# Nanobody variants against a Hyphomicrobiales surface antigen domain

The binder covers a patch of beta strands and adjoining loops on a surface antigen domain-containing protein from Hyphomicrobiales. Alanine, valine and glycine make up much of this surface, with a tyrosine and several polar or charged side chains among them.

Target sequence, possibly one domain of the full protein: MSFPMGSMLPDQTTGSLSTVPFGGLLDSEDQRREKAALATALDPQGDGSTVHWENPKTGRKGSLTAVGHAYPKDSHVCRAFEGSLEDGGSVRKVAGTACTIAVGEWAVKDTATAKKA

Starting nanobody sequence: EVQLVESGGGLVQPGGSLTLSCAASGFTFSSYMMAWYRQAPGKKRELVAAITSDGLEFYMDSVKGRFTISRDNAKNSVYLQMNSLRAEDTAVYYCARMEDEPDGSESWGQGTLVTVSS

Predicted structure:
């Protein structure tokens, strides 16, 4: 196993828990916008509508939609979702589960990505 | 009552293949996103693959290119074709509706054990 200098936090090697669905493909402002969209899309009091985000600086756009109902898990609330990322003409799709880590704040627990958009 | 029955597991060599099947009943199967999860000893259950009602397929990174999820709405069935199996794929595999809470016996079947060992 290789242990590069990147073993210092923060990086993608700290486990499977990620804050946003497309994290490794996004810059910090993209991630902030996707995180806000995720929280809105998965809110148990929301209507389940698709939530869109975009970053005018990068041109990246995304969408997130809840799948099914929110459910309790330990001391958290969890919900399945699907989403998309459009970047430079490429479209990527994701499905997964996210859970609350604080009031109004969600983190992705599991993801799976489409083979091809 | 929702029922999901997994089958097709077994012992295989690294590099081998298996096809898992999941028979569903008790709900309108064609309306649901379906998923395969797995749980290895001492680990949490994890999402492996999912398929939407209209056939869009999703995979975790480590199985992409090796596993194929499919569904047959006429037979109320979900399948997982597993190729190029590795020791790390050893687990009990479960099928579920993507939106179900992952605890409780009625929400999950008994699963089907896949053991990849040389």
């Amino acid at each position: 196993m290789s242990f590069p200098m990147g073993s210092m936090l923060p990086d993608q090697t700290t486990g499977s828990l990620s804050t946003v669905p497309f994290g490794g493909l996004l810059d910090s402002e993209d991630q902030r916008r996707e995180k806000a969209a995720l929280a809105t899309a998965l809110d148990p009091q929301g209507d389940g509508s698709t939530v869109h985000w975009e970053n005018p600086k990068t041109g990246r756009k995304g969408s997130l939609t809840a799948v099914g109902h929110a459910y309790p898990k330990d001391s958290h609330v969890c919900r399945a979702f699907e989403g998309s990322l459009e970047d430079g003409g490429s479209v990527r799709k994701v499905a997964g589960t996210a859970c609350t880590i604080a009031v109004g704040e969600w983190a992705v627990k599991d993801t799976a990505t489409a083979k091809k958009a | 009552e929702v029922q999901l029955v997994e089958s097709g597991g077994g012992l295989v060599q690294p590099g081998g293949s298996l096809t898992l099947s999941c028979a569903a009943s008790g709900f309108t199967f064609s309306s649901y996103m379906m998923a395969w999860y797995r749980q290895a000893p001492g680990k949490k259950r994890e999402l492996v693959a999912a398929i939407t009602s209209d056939g869009l397929e999703f995979y975790m990174d480590s199985v992409k290119g090796r596993f194929t999820i499919s569904r047959d709405n006429a037979k109320n069935s979900v399948y997982l074709q597993m190729n190029s199996l590795r020791a790390e794929d050893t687990a009990v595999y479960y099928c579920a509706r993507m939106e179900d809470e992952p605890d409780g016996s009625e929400s999950w079947g008994q699963g089907t054990l896949v053991t990849v060992s040389s």

All structures are computed, and each edit's effect on binding is judged from a model's scoring of the interface rather than measured. Numbering runs sequentially along each chain and follows no antibody scheme.

In the starting design, which is the first running best, CDR2 lies against the target strands around Ala95 and Thr113. CDR1 touches target Val67, and CDR3 covers Val67, Tyr71 and their surroundings.

## CDR3 and CDR2 on the nonpolar patch

Design 1 changes binder glutamate 99 to tyrosine, and predicted affinity is far lower. Glu99, in CDR3, rests against target Val67 and Gly68, whereas the variant has no reliable placement. A large ring may be hard to accommodate beside this target loop.

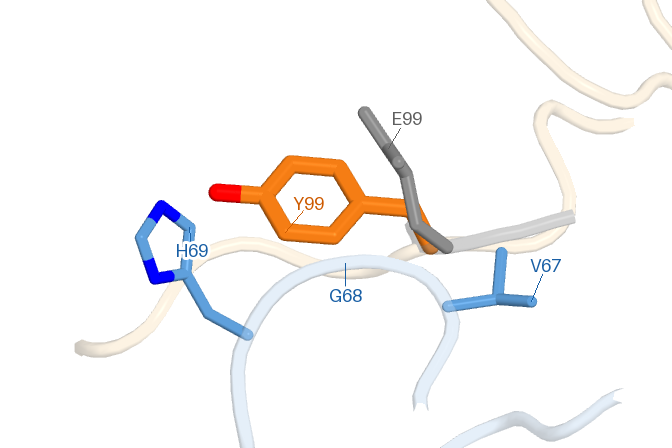
Glutamate 99 to tyrosine, with the old side chain in gray, the new one in orange, and target Val67, Gly68 and His69 in blue. Only one of the repeated predictions is pictured each time, with dashes for its possible hydrogen bonds; the description keeps to bonds found in a majority of the models.

Design 2, phenylalanine 58 to methionine in CDR2, comes out far behind in the prediction. Phe58 spans two stretches of target strand, Lys93 to Ala95 and Ala112 to Ala114. With methionine the binding mode is uncertain, which suggests that a flexible chain is a poor substitute for a flat ring over these mostly small residues.

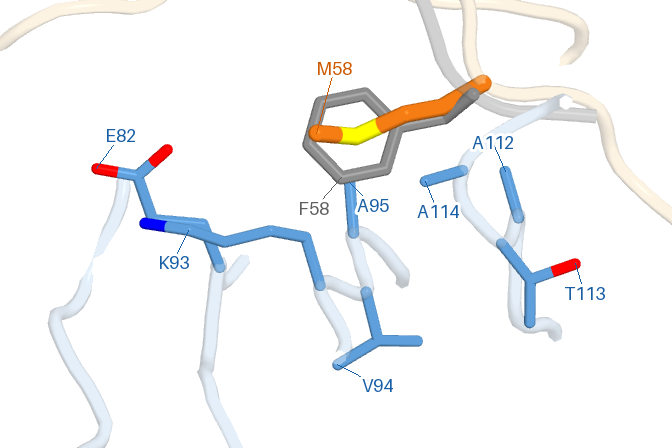
Phenylalanine 58 to methionine, among target Glu82, Lys93 to Ala95 and Ala112 to Ala114.

In design 3, the CDR3 edit methionine 98 to lysine is predicted to impair binding severely. Met98 lies on target Val67, Ala80 and Gly96, while the lysine's contacts cannot be assigned with confidence. The side chains are similar in length, so the likely cost is bringing a charge onto a nonpolar surface.

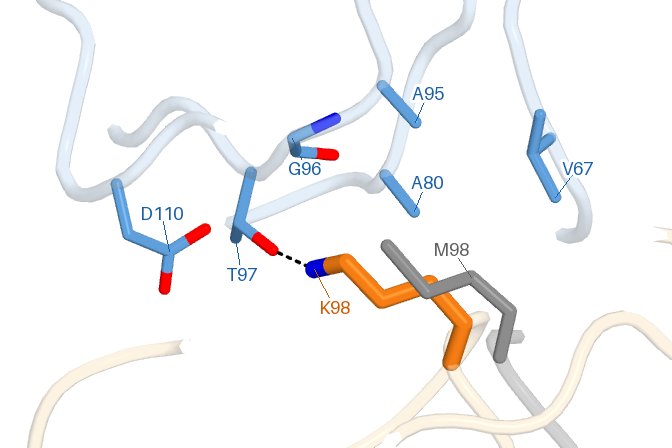
Methionine 98 to lysine, with target residues including Val67, Ala80 and Gly96.

Design 4 takes binder phenylalanine 58 to isoleucine and is far inferior by the score. The ring's broad contact around target Ala95 and Ala112 gives way to an uncertain pose. Isoleucine is also strongly hydrophobic, so that property alone appears insufficient.

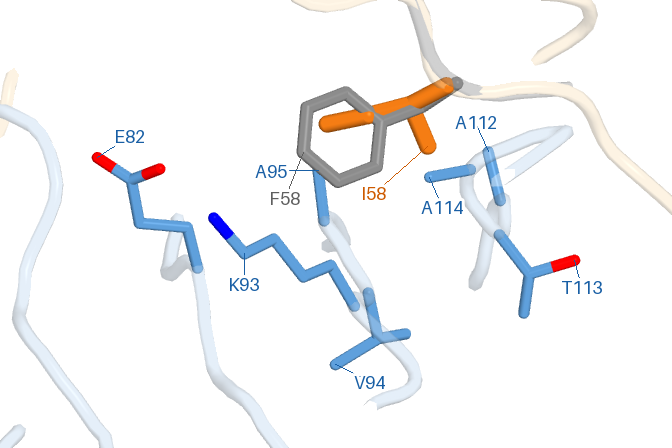
Phenylalanine 58 to isoleucine, laid onto the earlier pose near target Val94, Ala95 and Ala112.

With binder phenylalanine 58 to serine, design 5 has much lower predicted affinity. The model cannot settle on a complex. A small polar side chain would presumably leave bare most of the target surface that Phe58 covers.

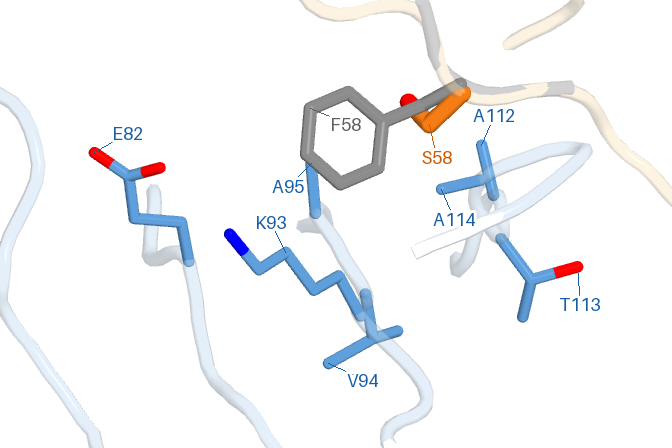
Phenylalanine 58 to serine, overlaid on the earlier pose beside target Lys93 to Ala95 and Ala112 to Ala114.

## Contacts across the three CDRs

Design 6 changes glutamate 101 to tyrosine in CDR3 and comes out about level in the prediction. Both side chains lean on target Tyr71, and the new ring finds no additional partner. This contact seems to depend little on charge, and the running best keeps Glu101.

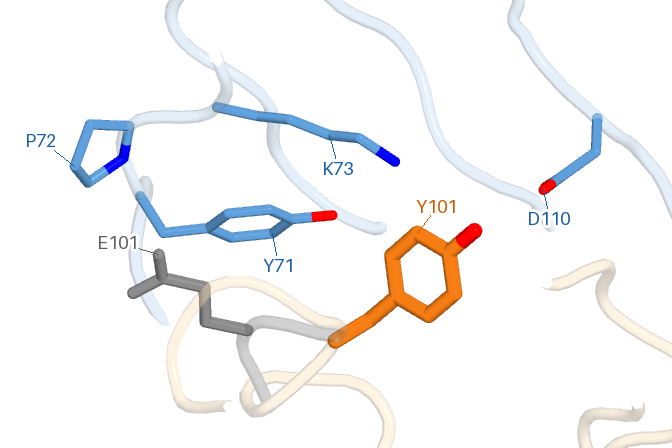
Glutamate 101 to tyrosine, near target Tyr71, Pro72, Lys73 and Asp110.

Binder phenylalanine 58 to leucine puts design 7 far behind in the prediction. No dependable pose replaces the one in which Phe58 bridges the target strands. Leucine approaches phenylalanine in bulk, but its forked end probably cannot lie across them as a ring does.

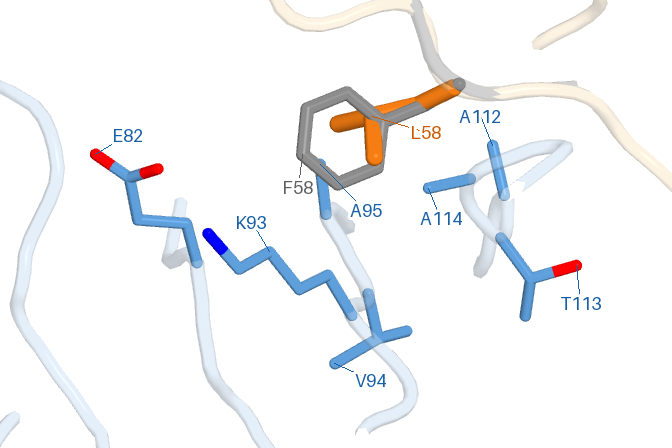
Phenylalanine 58 to leucine, placed on the earlier pose by target Val94, Ala95 and Thr113.

Design 8, methionine 33 to histidine in CDR1, is markedly inferior by the score. Met33 touches target Val67, as binder Met98 does, but the histidine variant cannot be placed reliably. A rigid, more polar ring may fit against the valine less well than a pliable nonpolar chain.

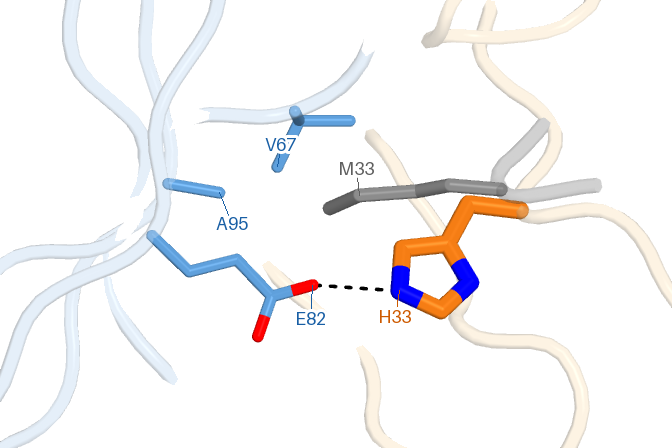
Methionine 33 to histidine, with target Val67, Glu82 and Ala95.

In design 9, binder phenylalanine 58 to valine is predicted to impair binding greatly. The arrangement of the complex is again unresolved. Valine is probably too short to reach both target Val94 and Ala114 as Phe58 does.

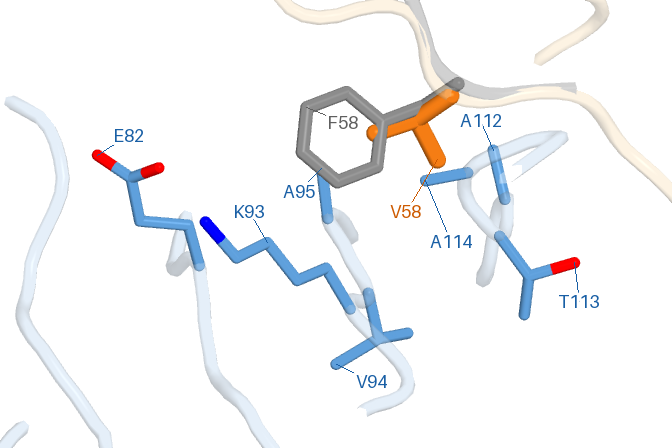
Phenylalanine 58 to valine, superimposed on the earlier pose with target Lys93 to Ala95 and Ala112 to Ala114.

## CDR2 along the target strands

Design 10 changes binder tyrosine 59 to phenylalanine, and predicted affinity is essentially unchanged. Tyr59 makes a backbone-to-backbone hydrogen bond with target Thr113 and rests against Lys115. Phe59 keeps the bond and loses the lysine contact, so the hydroxyl appears dispensable. The edit is not carried forward.

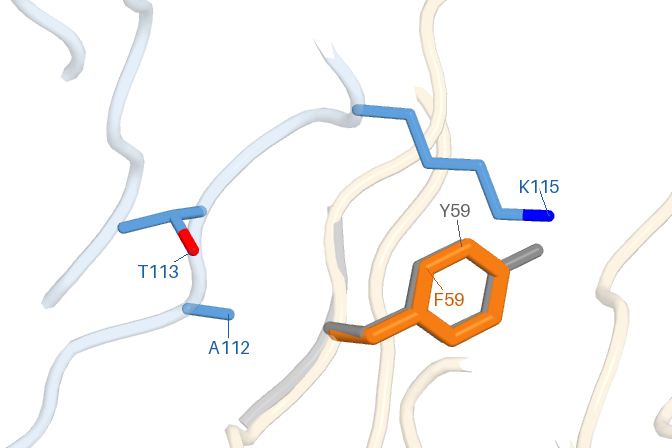
Tyrosine 59 to phenylalanine, beside target Ala112, Thr113 and Lys115.

Design 11, binder glutamate 57 to valine, falls far behind in the prediction. Glu57 only grazes target Thr113, Ala114 and Lys115, and the variant has no trustworthy pose. Such light contacts do not explain the size of the loss, though a negative charge near Lys115 may matter.

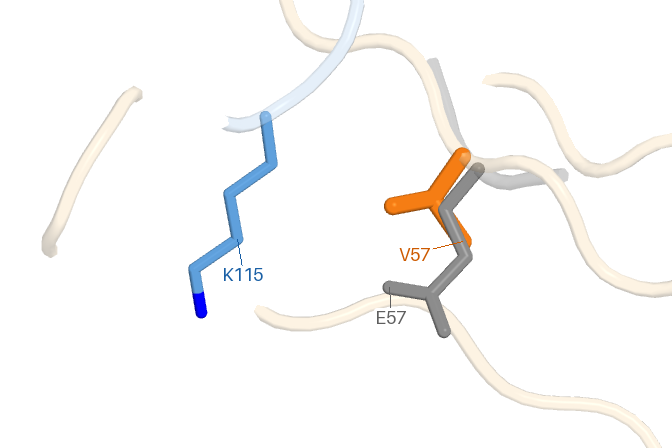
Glutamate 57 to valine, next to target Lys115.

Changing binder tyrosine 59 to valine makes design 12 far inferior by the score. Neither the backbone bond to target Thr113 nor the Lys115 contact can be confirmed in the uncertain complex. Since phenylalanine is tolerated, an aromatic ring may help hold this part of CDR2 in position for backbone pairing.

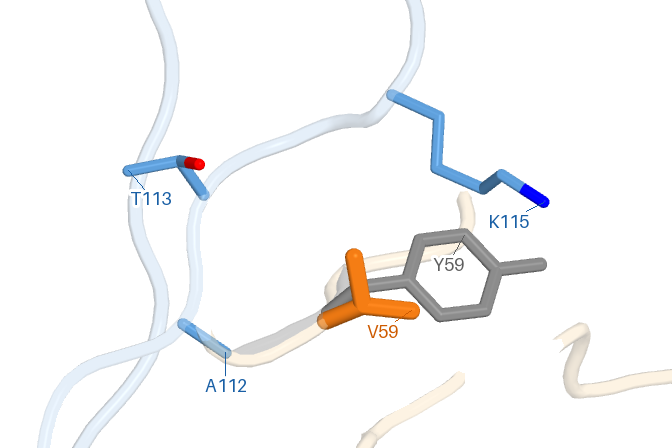
Tyrosine 59 to valine, beside target Ala112, Thr113 and Lys115.

Design 13 takes binder phenylalanine 58 to tyrosine and is predicted to improve binding. The ring keeps its contacts with target Lys93 to Ala95 and Ala112 to Ala114, and the side chain now also touches Glu82 and hydrogen bonds to it. The added hydroxyl is the only difference, so the gain plausibly comes from reaching that carboxylate while preserving the flat contact. This design becomes the running best.

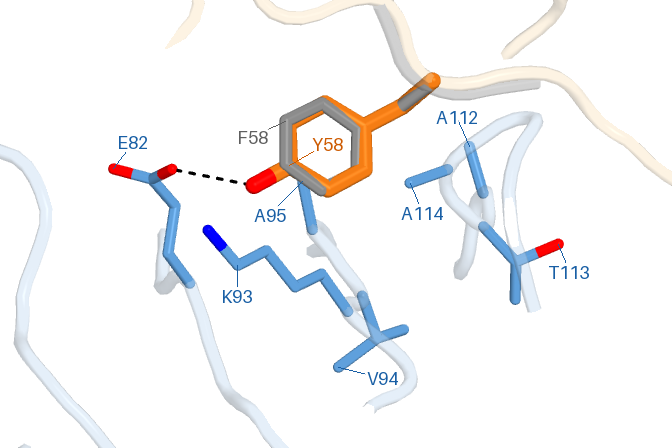
Phenylalanine 58 to tyrosine, among target Glu82, Lys93 to Ala95 and Ala112 to Ala114.

## The target's Val67 loop and nearby strands

Design 14 adds glutamate 99 to phenylalanine to the Tyr58 binder, and predicted affinity is much lower. Glu99 contacts target Val67 and Gly68, whereas Phe99 contacts Gly68 and Tyr71, and binder Asp100 also comes against Tyr71. The shift suggests that a bulky ring pushes CDR3 into a less favorable arrangement, despite the new contacts.

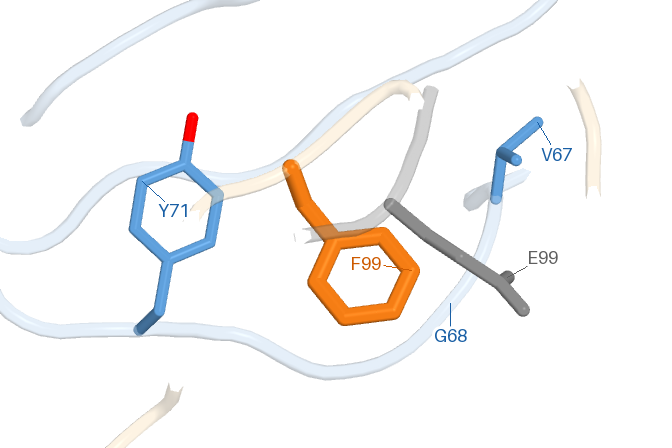
Glutamate 99 to phenylalanine, with target Val67, Gly68 and Tyr71.

Design 15, binder tyrosine 58 to arginine, comes out far behind the running best in the prediction. Tyr58 offers both ring packing and a hydrogen bond to target Glu82, while the arginine variant finds no convincing placement. Arginine could in principle pair with the glutamate, but apparently cannot stand in for the ring.

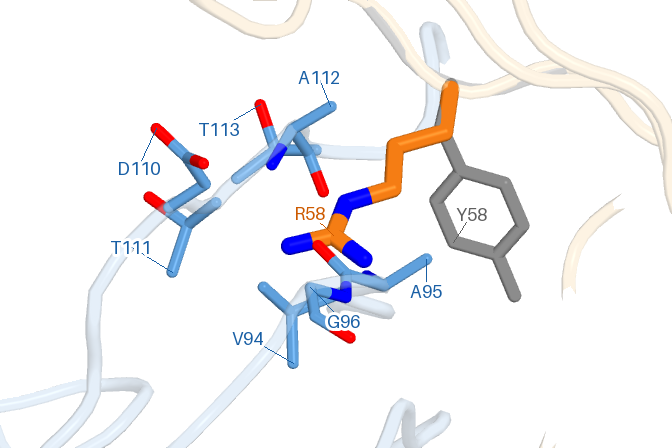
Tyrosine 58 to arginine, laid onto the earlier pose near target Val94 to Gly96 and Asp110 to Thr113.

In design 16, binder glutamate 57 to leucine is predicted to impair binding sharply. The glutamate's marginal contact with target Thr113 to Lys115 gives way to an ill-defined complex. Leucine and valine differ in shape yet fare alike, which points tentatively to the lost carboxylate.

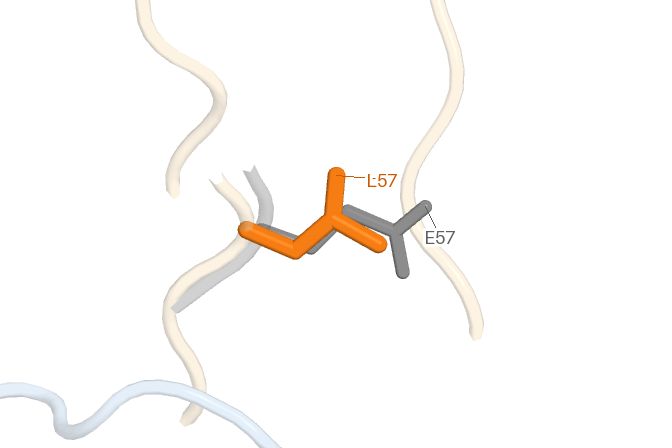
Glutamate 57 to leucine, overlaid on the earlier pose, with no target residue close enough to be drawn.

Design 17 changes binder glutamate 99 to glycine and is far superior by the score. Where Glu99 presses on target Val67 and Gly68, Gly99 only brushes Val67, His69, Tyr71 and Ala80. Relative to the running best, binder Tyr59 gains contact with target Lys115, and framework Leu47 loses contact with target Asp110. Direct contacts do not account for so large a gain. Removing the side chain may relieve crowding, avoid burying a charge, or let CDR3 bend more favorably. The edit is kept.

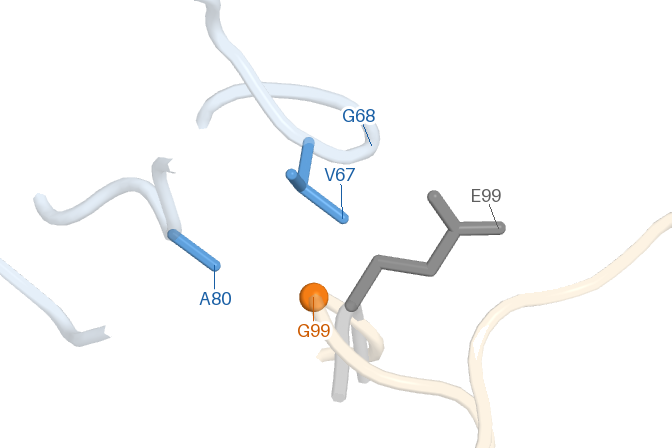
Glutamate 99 to glycine, with target Val67, Gly68 and Ala80.

## The whole interface

The overall best is design 17, which carries phenylalanine 58 to tyrosine and glutamate 99 to glycine. Its predicted affinity is far higher than that of the start, and its interface is modelled with confidence.

Final sequence: EVQLVESGGGLVQPGGSLTLSCAASGFTFSSYMMAWYRQAPGKKRELVAAITSDGLEYYMDSVKGRFTISRDNAKNSVYLQMNSLRAEDTAVYYCARMGDEPDGSESWGQGTLVTVSS

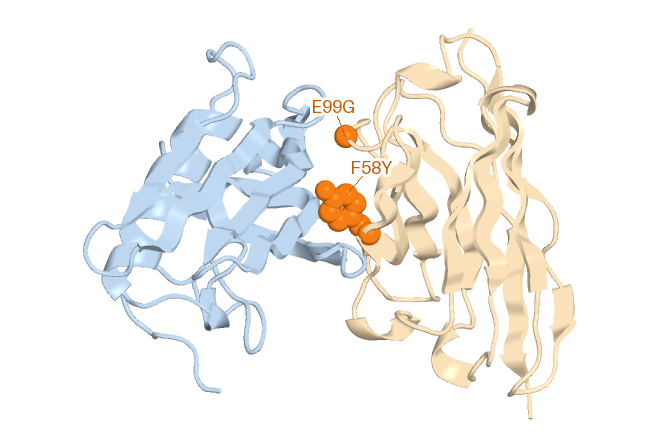
The final complex, with the target in pale blue, the binder in pale orange, and the side chains that differ from the start as orange spheres.

The predictions favor an aromatic ring at binder position 58 across the target strands, preferably tyrosine, which also hydrogen bonds to target Glu82. Position 59 accepts tyrosine or phenylalanine while its backbone pairs with target Thr113. Glutamate is favored at 57, and in the final complex it forms a salt bridge and a backbone hydrogen bond with target Lys115. Framework Leu47 and Lys64, neither of them varied, contact target Ala112 and Thr113 respectively.

Around target Val67, the predictions favor methionine at binder positions 33 and 98, although each is compared with only one alternative, and glycine at 99. Binder Glu101 and Pro102 rest on target Tyr71, and tyrosine serves about equally at 101. The edits to avoid are nonaromatic residues at 58, valine at 59, branched hydrophobic residues at 57, histidine at 33, lysine at 98 and large rings at 99.